Nanobody substitutions against the phosphocarrier protein HPr

The target is the phosphocarrier protein HPr from Lachnospiraceae: MVEGVARISNPTGLHARSASQFTHFTNKFKCKIHLVQDDVISNAKSILNVLVLGLEQGMDVTVRVDGPNEKNVLKEVINYIETLED

The starting nanobody, numbered sequentially along its chain: EVQLVESGGGLVQPGGSLRLSCAASGSVSNVIVQAWYRQAPGKGRELVAGIFSDGTIYYADSVKGRFTISRDNAKNTLYLQMNSLRPEDTAVYYCAFAIQRGGTPVLRSYWGQGTLVTVSS

This is the structural model for those sequences.
Amino acid sequence: MVEGVARISNPTGLHARSASQFTHFTNKFKCKIHLVQDDVISNAKSILNVLVLGLEQGMDVTVRVDGPNEKNVLKEVINYIETLED
Amino acid sequence: EVQLVESGGGLVQPGGSLRLSCAASGSVSNVIVQAWYRQAPGKGRELVAGIFSDGTIYYADSVKGRFTISRDNAKNTLYLQMNSLRPEDTAVYYCAFAIQRGGTPVLRSYWGQGTLVTVSS
């Protein structure tokens, strides 16, 4: 299991459309992927979890990856989040 | 401007049942997700069950078949019926509403203060 921090930089953050696109992206990997903020641990493959997390511009979120190729998957997920565009 | 208050927690023996309620007050409109989370001692807060605005329901695998989420939109109240309770269900249970602000795709999440459920002999 590996962790890293991603920063949300796009103005609208992870809203309904971008949250759906994000979960399609994360579902490509076999790893367990979680987003952690404060005490909340959210399955990054679940759109419901991502929506309730309420990630807005300027927030940091911890990405937790556990499984095959976890270090590379972590880098890909962090890059995806940090390069979100509206 | 939205307040959520959970109720219905308590002490129950294994195999017992409890019904949780979450009452929402304030400017409650455009609710996209209504959900129950729980936080066991020394653990993070994790999703238990949720309902989308279109009525689609999700359950965590650990509670499928034992818990039932429901809502009364006229009263802005969310429910969780918990049956066949086990010691590992012991946690503080929180409700959360994710609400879309008018004119933007941004969601804002509101959380209650939690209600304690203890399952013990």

All structures and binding effects described here are computed, and none has been measured.

The binder's S109, in CDR3, hydrogen bonds to the backbone of target V52. What does S to D at position 109 do? Predicted binding is far weaker, and the mutant cannot be placed reliably on the target. Aspartate lacks serine's hydrogen bond donor and probably brings an unwelcome charge to this site.

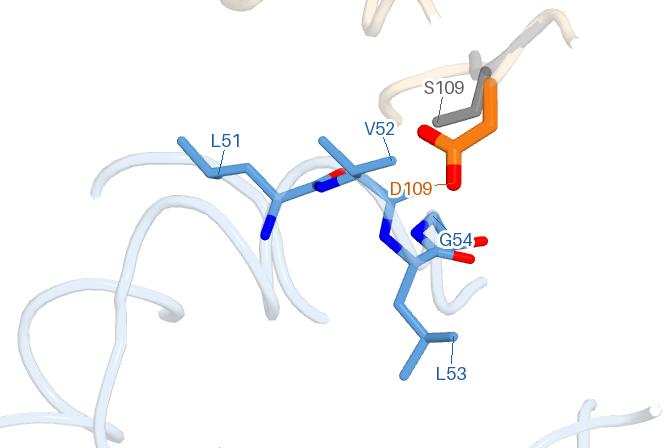
S to D at position 109, overlaid on the parent's pose near target L51, V52, L53 and G54, with the old side chain gray, the new one orange and the target blue. These views use one predicted model apiece and draw its polar contacts as dashes; the discussion ignores those that don't recur across predictions.

Also in CDR3, A98 grazes target L51 and V52. How does A to K at position 98 fare? It ranks far lower, with no dependable binding pose. A long, charged side chain likely fits poorly against these two nonpolar residues.

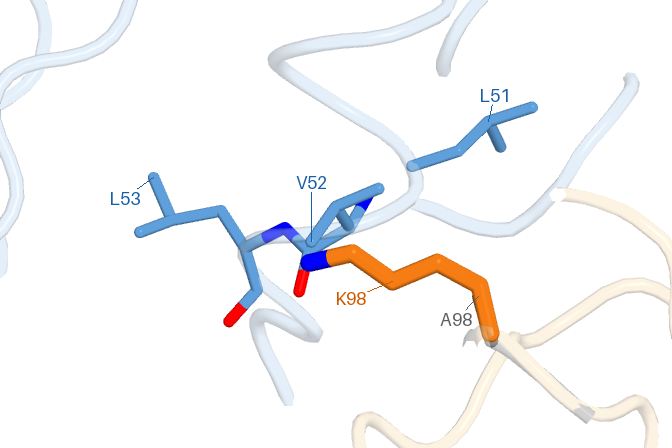
A to K at position 98, overlaid on the parent's pose near target L51, V52 and L53.

P105 of CDR3 rests against target T12 and H15. What follows from P to V at position 105? Predicted affinity is lower. Valine touches the same two residues, so the contacts do not explain the drop.

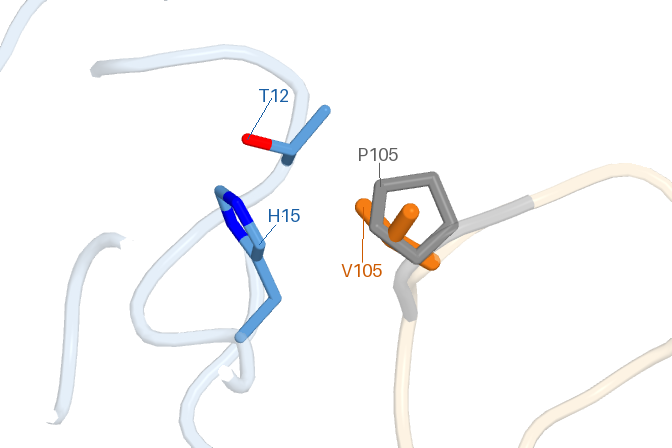
P to V at position 105, with target T12 and H15.

In CDR2, F52 lies against target I47 and L48. What is the effect of F to G at position 52? The modelled interaction gets much weaker. Glycine only brushes target L48, and the binder's L47 loses that residue too, although binder E46 gains a contact with target I41. Removing the side chain probably leaves a hydrophobic patch uncovered.

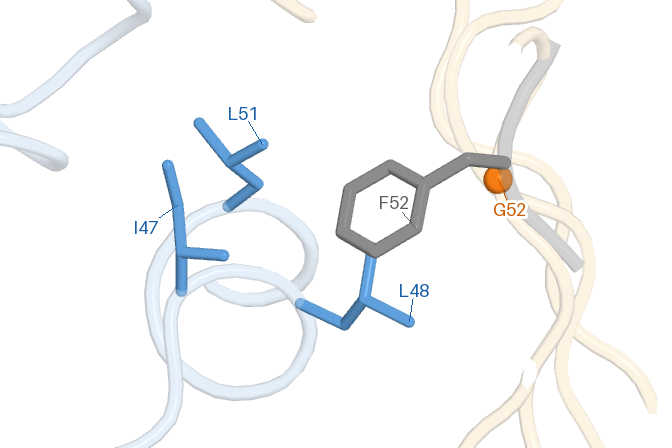
F to G at position 52, with target I47, L48 and L51.

V33 in CDR1 nestles among target L48, L51 and V52. Where does V to D at position 33 rank? It falls far below the parent, and its placement on the target is uncertain. Burying a carboxylate among three aliphatic side chains would cost it its water and offer no polar partner in return.

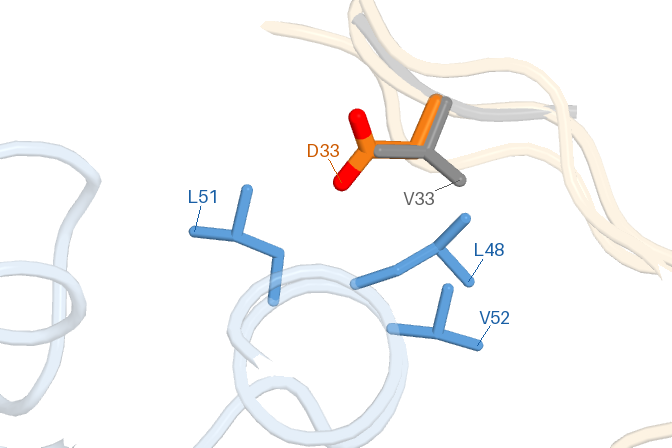
V to D at position 33, overlaid on the parent's pose near target L48, L51 and V52.

The binder's I51, in CDR2, makes only glancing contact with target L48. Does I to K at position 51 matter? The mutant ranks worse. Lysine has the same marginal contact, and binder F52 even gains one with target L51. The interface offers no clear explanation, though isoleucine here often helps support a nanobody's own fold.

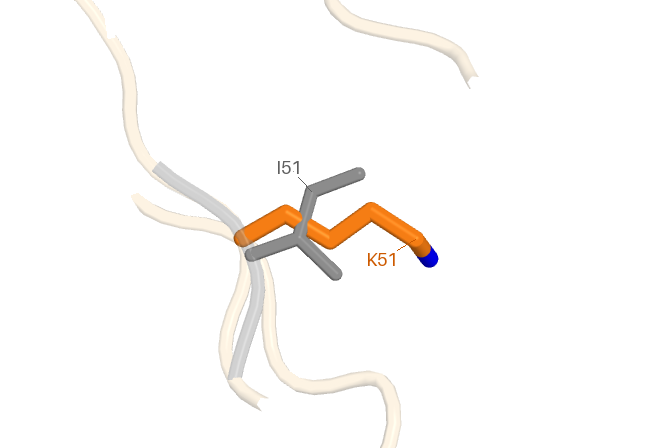
I to K at position 51, with no target residue near enough to draw.

L107 in CDR3 sits against target L51. What comes of L to Y at position 107? Predicted binding is much weaker, and no trustworthy pose emerges. A rigid aromatic ring may suit this spot less well than a branched aliphatic chain.

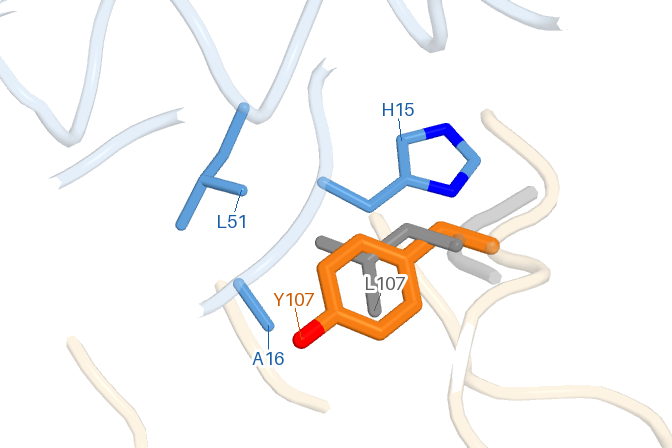
L to Y at position 107, with target H15, A16 and L51.

The binder's S109 still supplies its hydrogen bond to the backbone of target V52. How does S to T at position 109 compare? Predicted affinity is higher, and this mutant becomes the parent. Threonine keeps the bond and also packs against V52, while binder V106 loses contact with target T12. The extra methyl group probably adds nonpolar contact without sacrificing the hydroxyl.

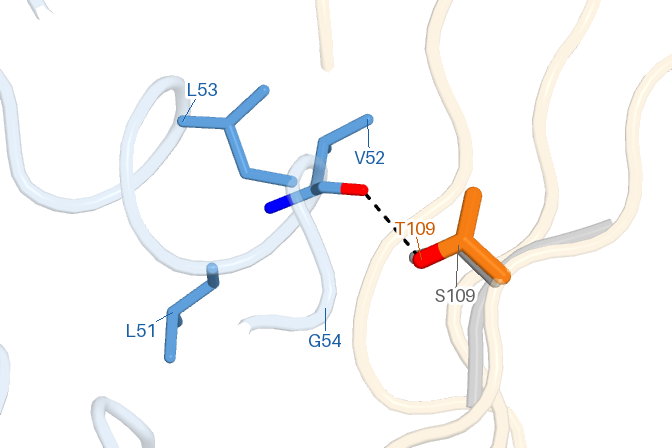
S to T at position 109, with target L51, V52, L53 and G54.

G50 in CDR2 just reaches target L48. What happens with G to S at position 50? The mutant ranks far worse and has no reliable docked arrangement. Glycine's lack of a side chain may be what leaves room for the target's leucine.

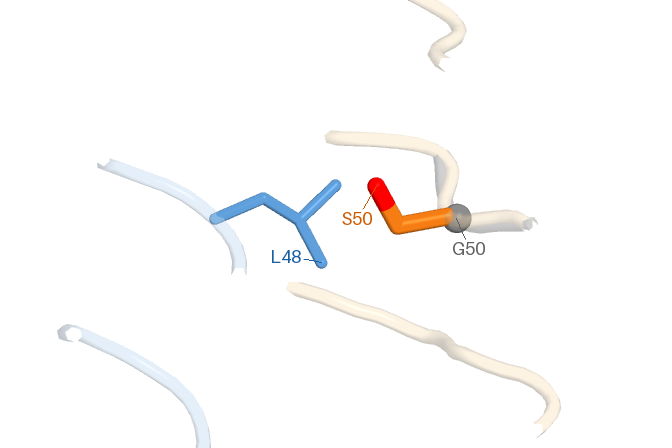
G to S at position 50, overlaid on the parent's pose near target L48.

In the current parent, L107 contacts both H15 and L51 of the target. What does L to W at position 107 bring? The modelled interaction gets weaker. Yet tryptophan keeps both contacts, adds target A16, and forms hydrogen bonds with H15 through its own backbone and with the backbone of L51. These gains do not account for the result, but together with tyrosine it suggests that aromatic bulk carries a cost here.

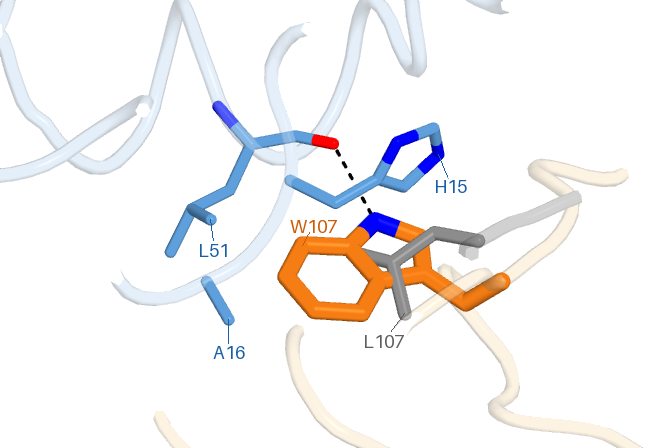
L to W at position 107, with target H15, A16 and L51.

The binder's V33 remains in contact with target L48, L51 and V52. How does V to A at position 33 turn out? Predicted affinity is far lower. Alanine retains only a faint contact with L48. Binder V106 and L107 both lose target H15, though V106 regains T12. Valine's two methyl groups apparently fill space that alanine leaves empty.

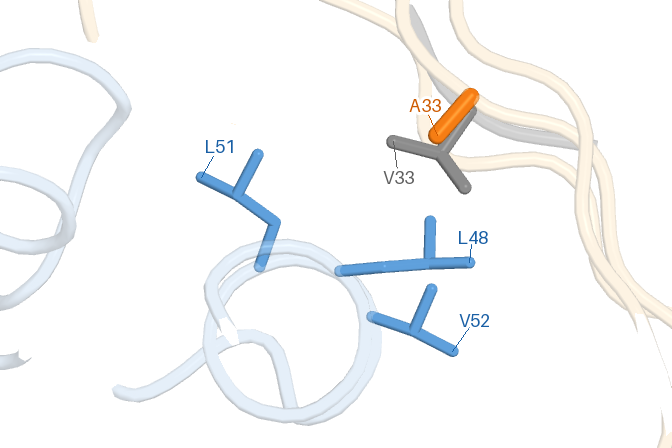
V to A at position 33, with target L48, L51 and V52.

At the base of CDR3, A96 lightly touches target V52. What is the result of A to L at position 96? It ranks much lower. Leucine does press against V52, but binder W111 loses that same residue, V33 loses target L51, and L107 loses target H15. The larger side chain seems to act as a wedge, gaining its contact at the expense of others.

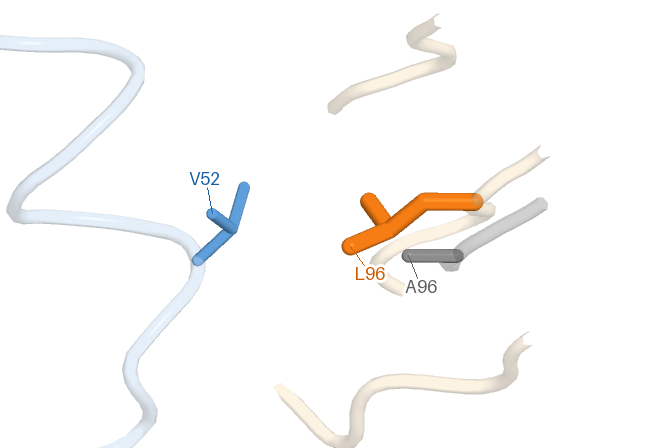
A to L at position 96, with target V52.

The binder's T109 both lies against target V52 and hydrogen bonds to its backbone. What does T to A at position 109 do? Predicted binding is far weaker, and the pose becomes uncertain. Alanine, like aspartate, lacks the hydroxyl shared by serine and threonine, which points to that hydrogen bond as an anchor.

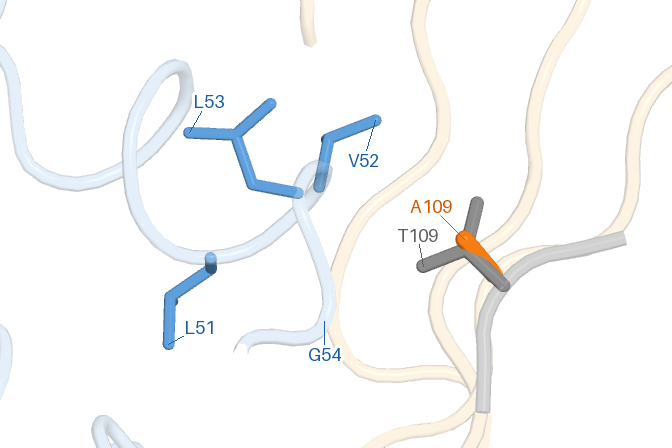
T to A at position 109, with target L51, V52, L53 and G54.

The binder's F52 still covers target I47 and L48. Where does F to L at position 52 land? It ranks higher and is carried forward as the parent. Leucine keeps L48 and gives up I47, so the contacts alone do not explain the gain. Taken with glycine, this suggests that the site needs a hydrophobic side chain but not an aromatic ring.

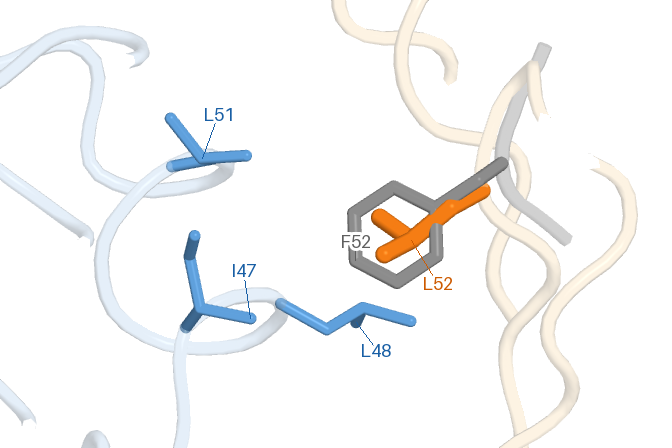
F to L at position 52, with target I47, L48 and L51.

With the binder's V33 still set among target L48, L51 and V52, how does V to W at position 33 fare? The modelled interaction gets far weaker, with no well-defined pose. Tryptophan is probably too large. Alongside aspartate and alanine, it implies a site selective for both size and nonpolar character.

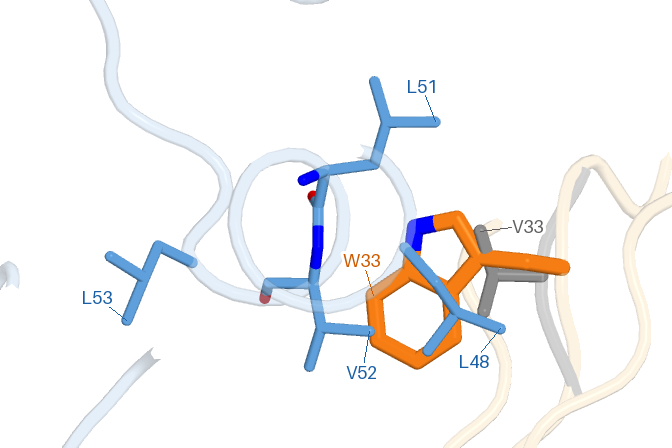
V to W at position 33, overlaid on the parent's pose near target L48, L51, V52 and L53.

Y58 in CDR2 leans on target L48. What follows from Y to E at position 58? Predicted binding is stronger, making this mutant the new parent. Glutamate trades the L48 contact for a hydrogen bond to target S46. A carboxylate is a good acceptor for a serine hydroxyl, and it can likely stay partly hydrated beside the hydrophobic patch.

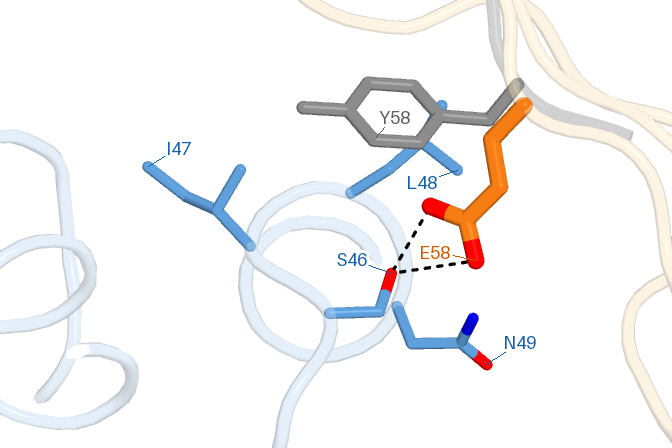
Y to E at position 58, with target S46, I47, L48 and N49.

The binder's P105 now rests against target T12 alone. What is the effect of P to L at position 105? Predicted affinity is about the same, and the parent is kept. Leucine only skims target T12 and H15. Proline thus seems dispensable, although the valine result shows that not every replacement is neutral.

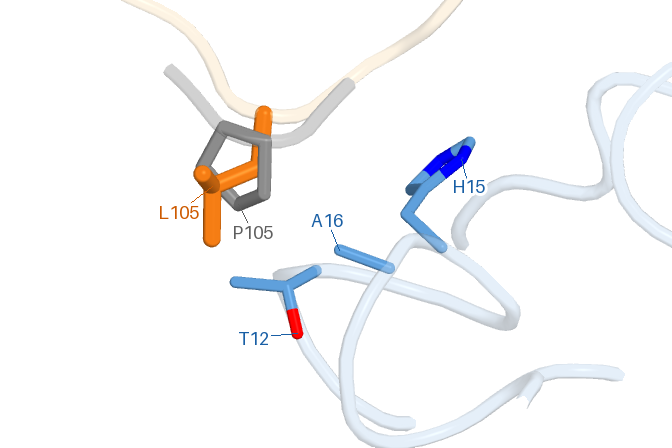
P to L at position 105, with target T12, H15 and A16.

The binder's G50 still grazes target L48. How does G to Y at position 50 compare with the parent? It ranks far worse and cannot be positioned with confidence. With both small serine and large tyrosine faring badly, the likely reason is that there is little room for any side chain.

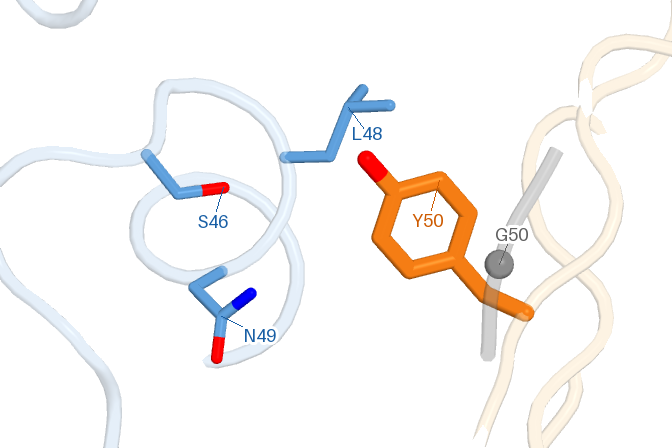
G to Y at position 50, with target S46, L48 and N49.

The best design combines S to T at position 109, F to L at position 52 and Y to E at position 58. It ranks far better than the start, and its interface is predicted with confidence.

Its sequence is: EVQLVESGGGLVQPGGSLRLSCAASGSVSNVIVQAWYRQAPGKGRELVAGILSDGTIEYADSVKGRFTISRDNAKNTLYLQMNSLRPEDTAVYYCAFAIQRGGTPVLRTYWGQGTLVTVSS

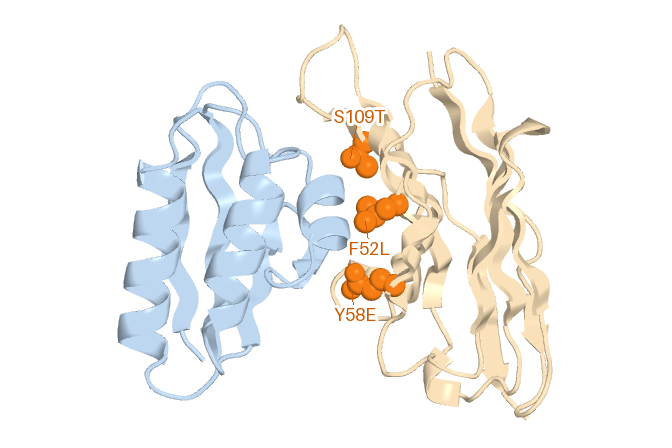
The whole final complex, with the target pale blue, the binder pale orange and the side chains that differ from the start as orange spheres.

The predictions favor a binder that fits closely around the target's hydrophobic L48, L51 and V52. Valine at binder position 33 meets all three, while leucines at 52 and 107 cover L48 and L51, respectively. Two polar contacts complement them: threonine at 109 bonds to the backbone of target V52, and glutamate at 58 bonds to target S46.

The binder's framework also contributes, though no substitution tests it. Y37 and W111 contact target V40 and V52, L47 meets target L48 and N49, Q39 hydrogen bonds to target D39, and the backbone of R45 pairs with that of target D39 and I41.

Elsewhere in the binder, the predictions favor keeping glycine at 50, isoleucine at 51, alanine at 96 and 98, and proline or leucine at 105. They disfavor charge at 33, 98 or 109, aromatic bulk at 33, 50 or 107, shrinking 33 to alanine or 52 to glycine, and losing the hydroxyl at 109. On this target, a close fit appears to matter more than added contacts.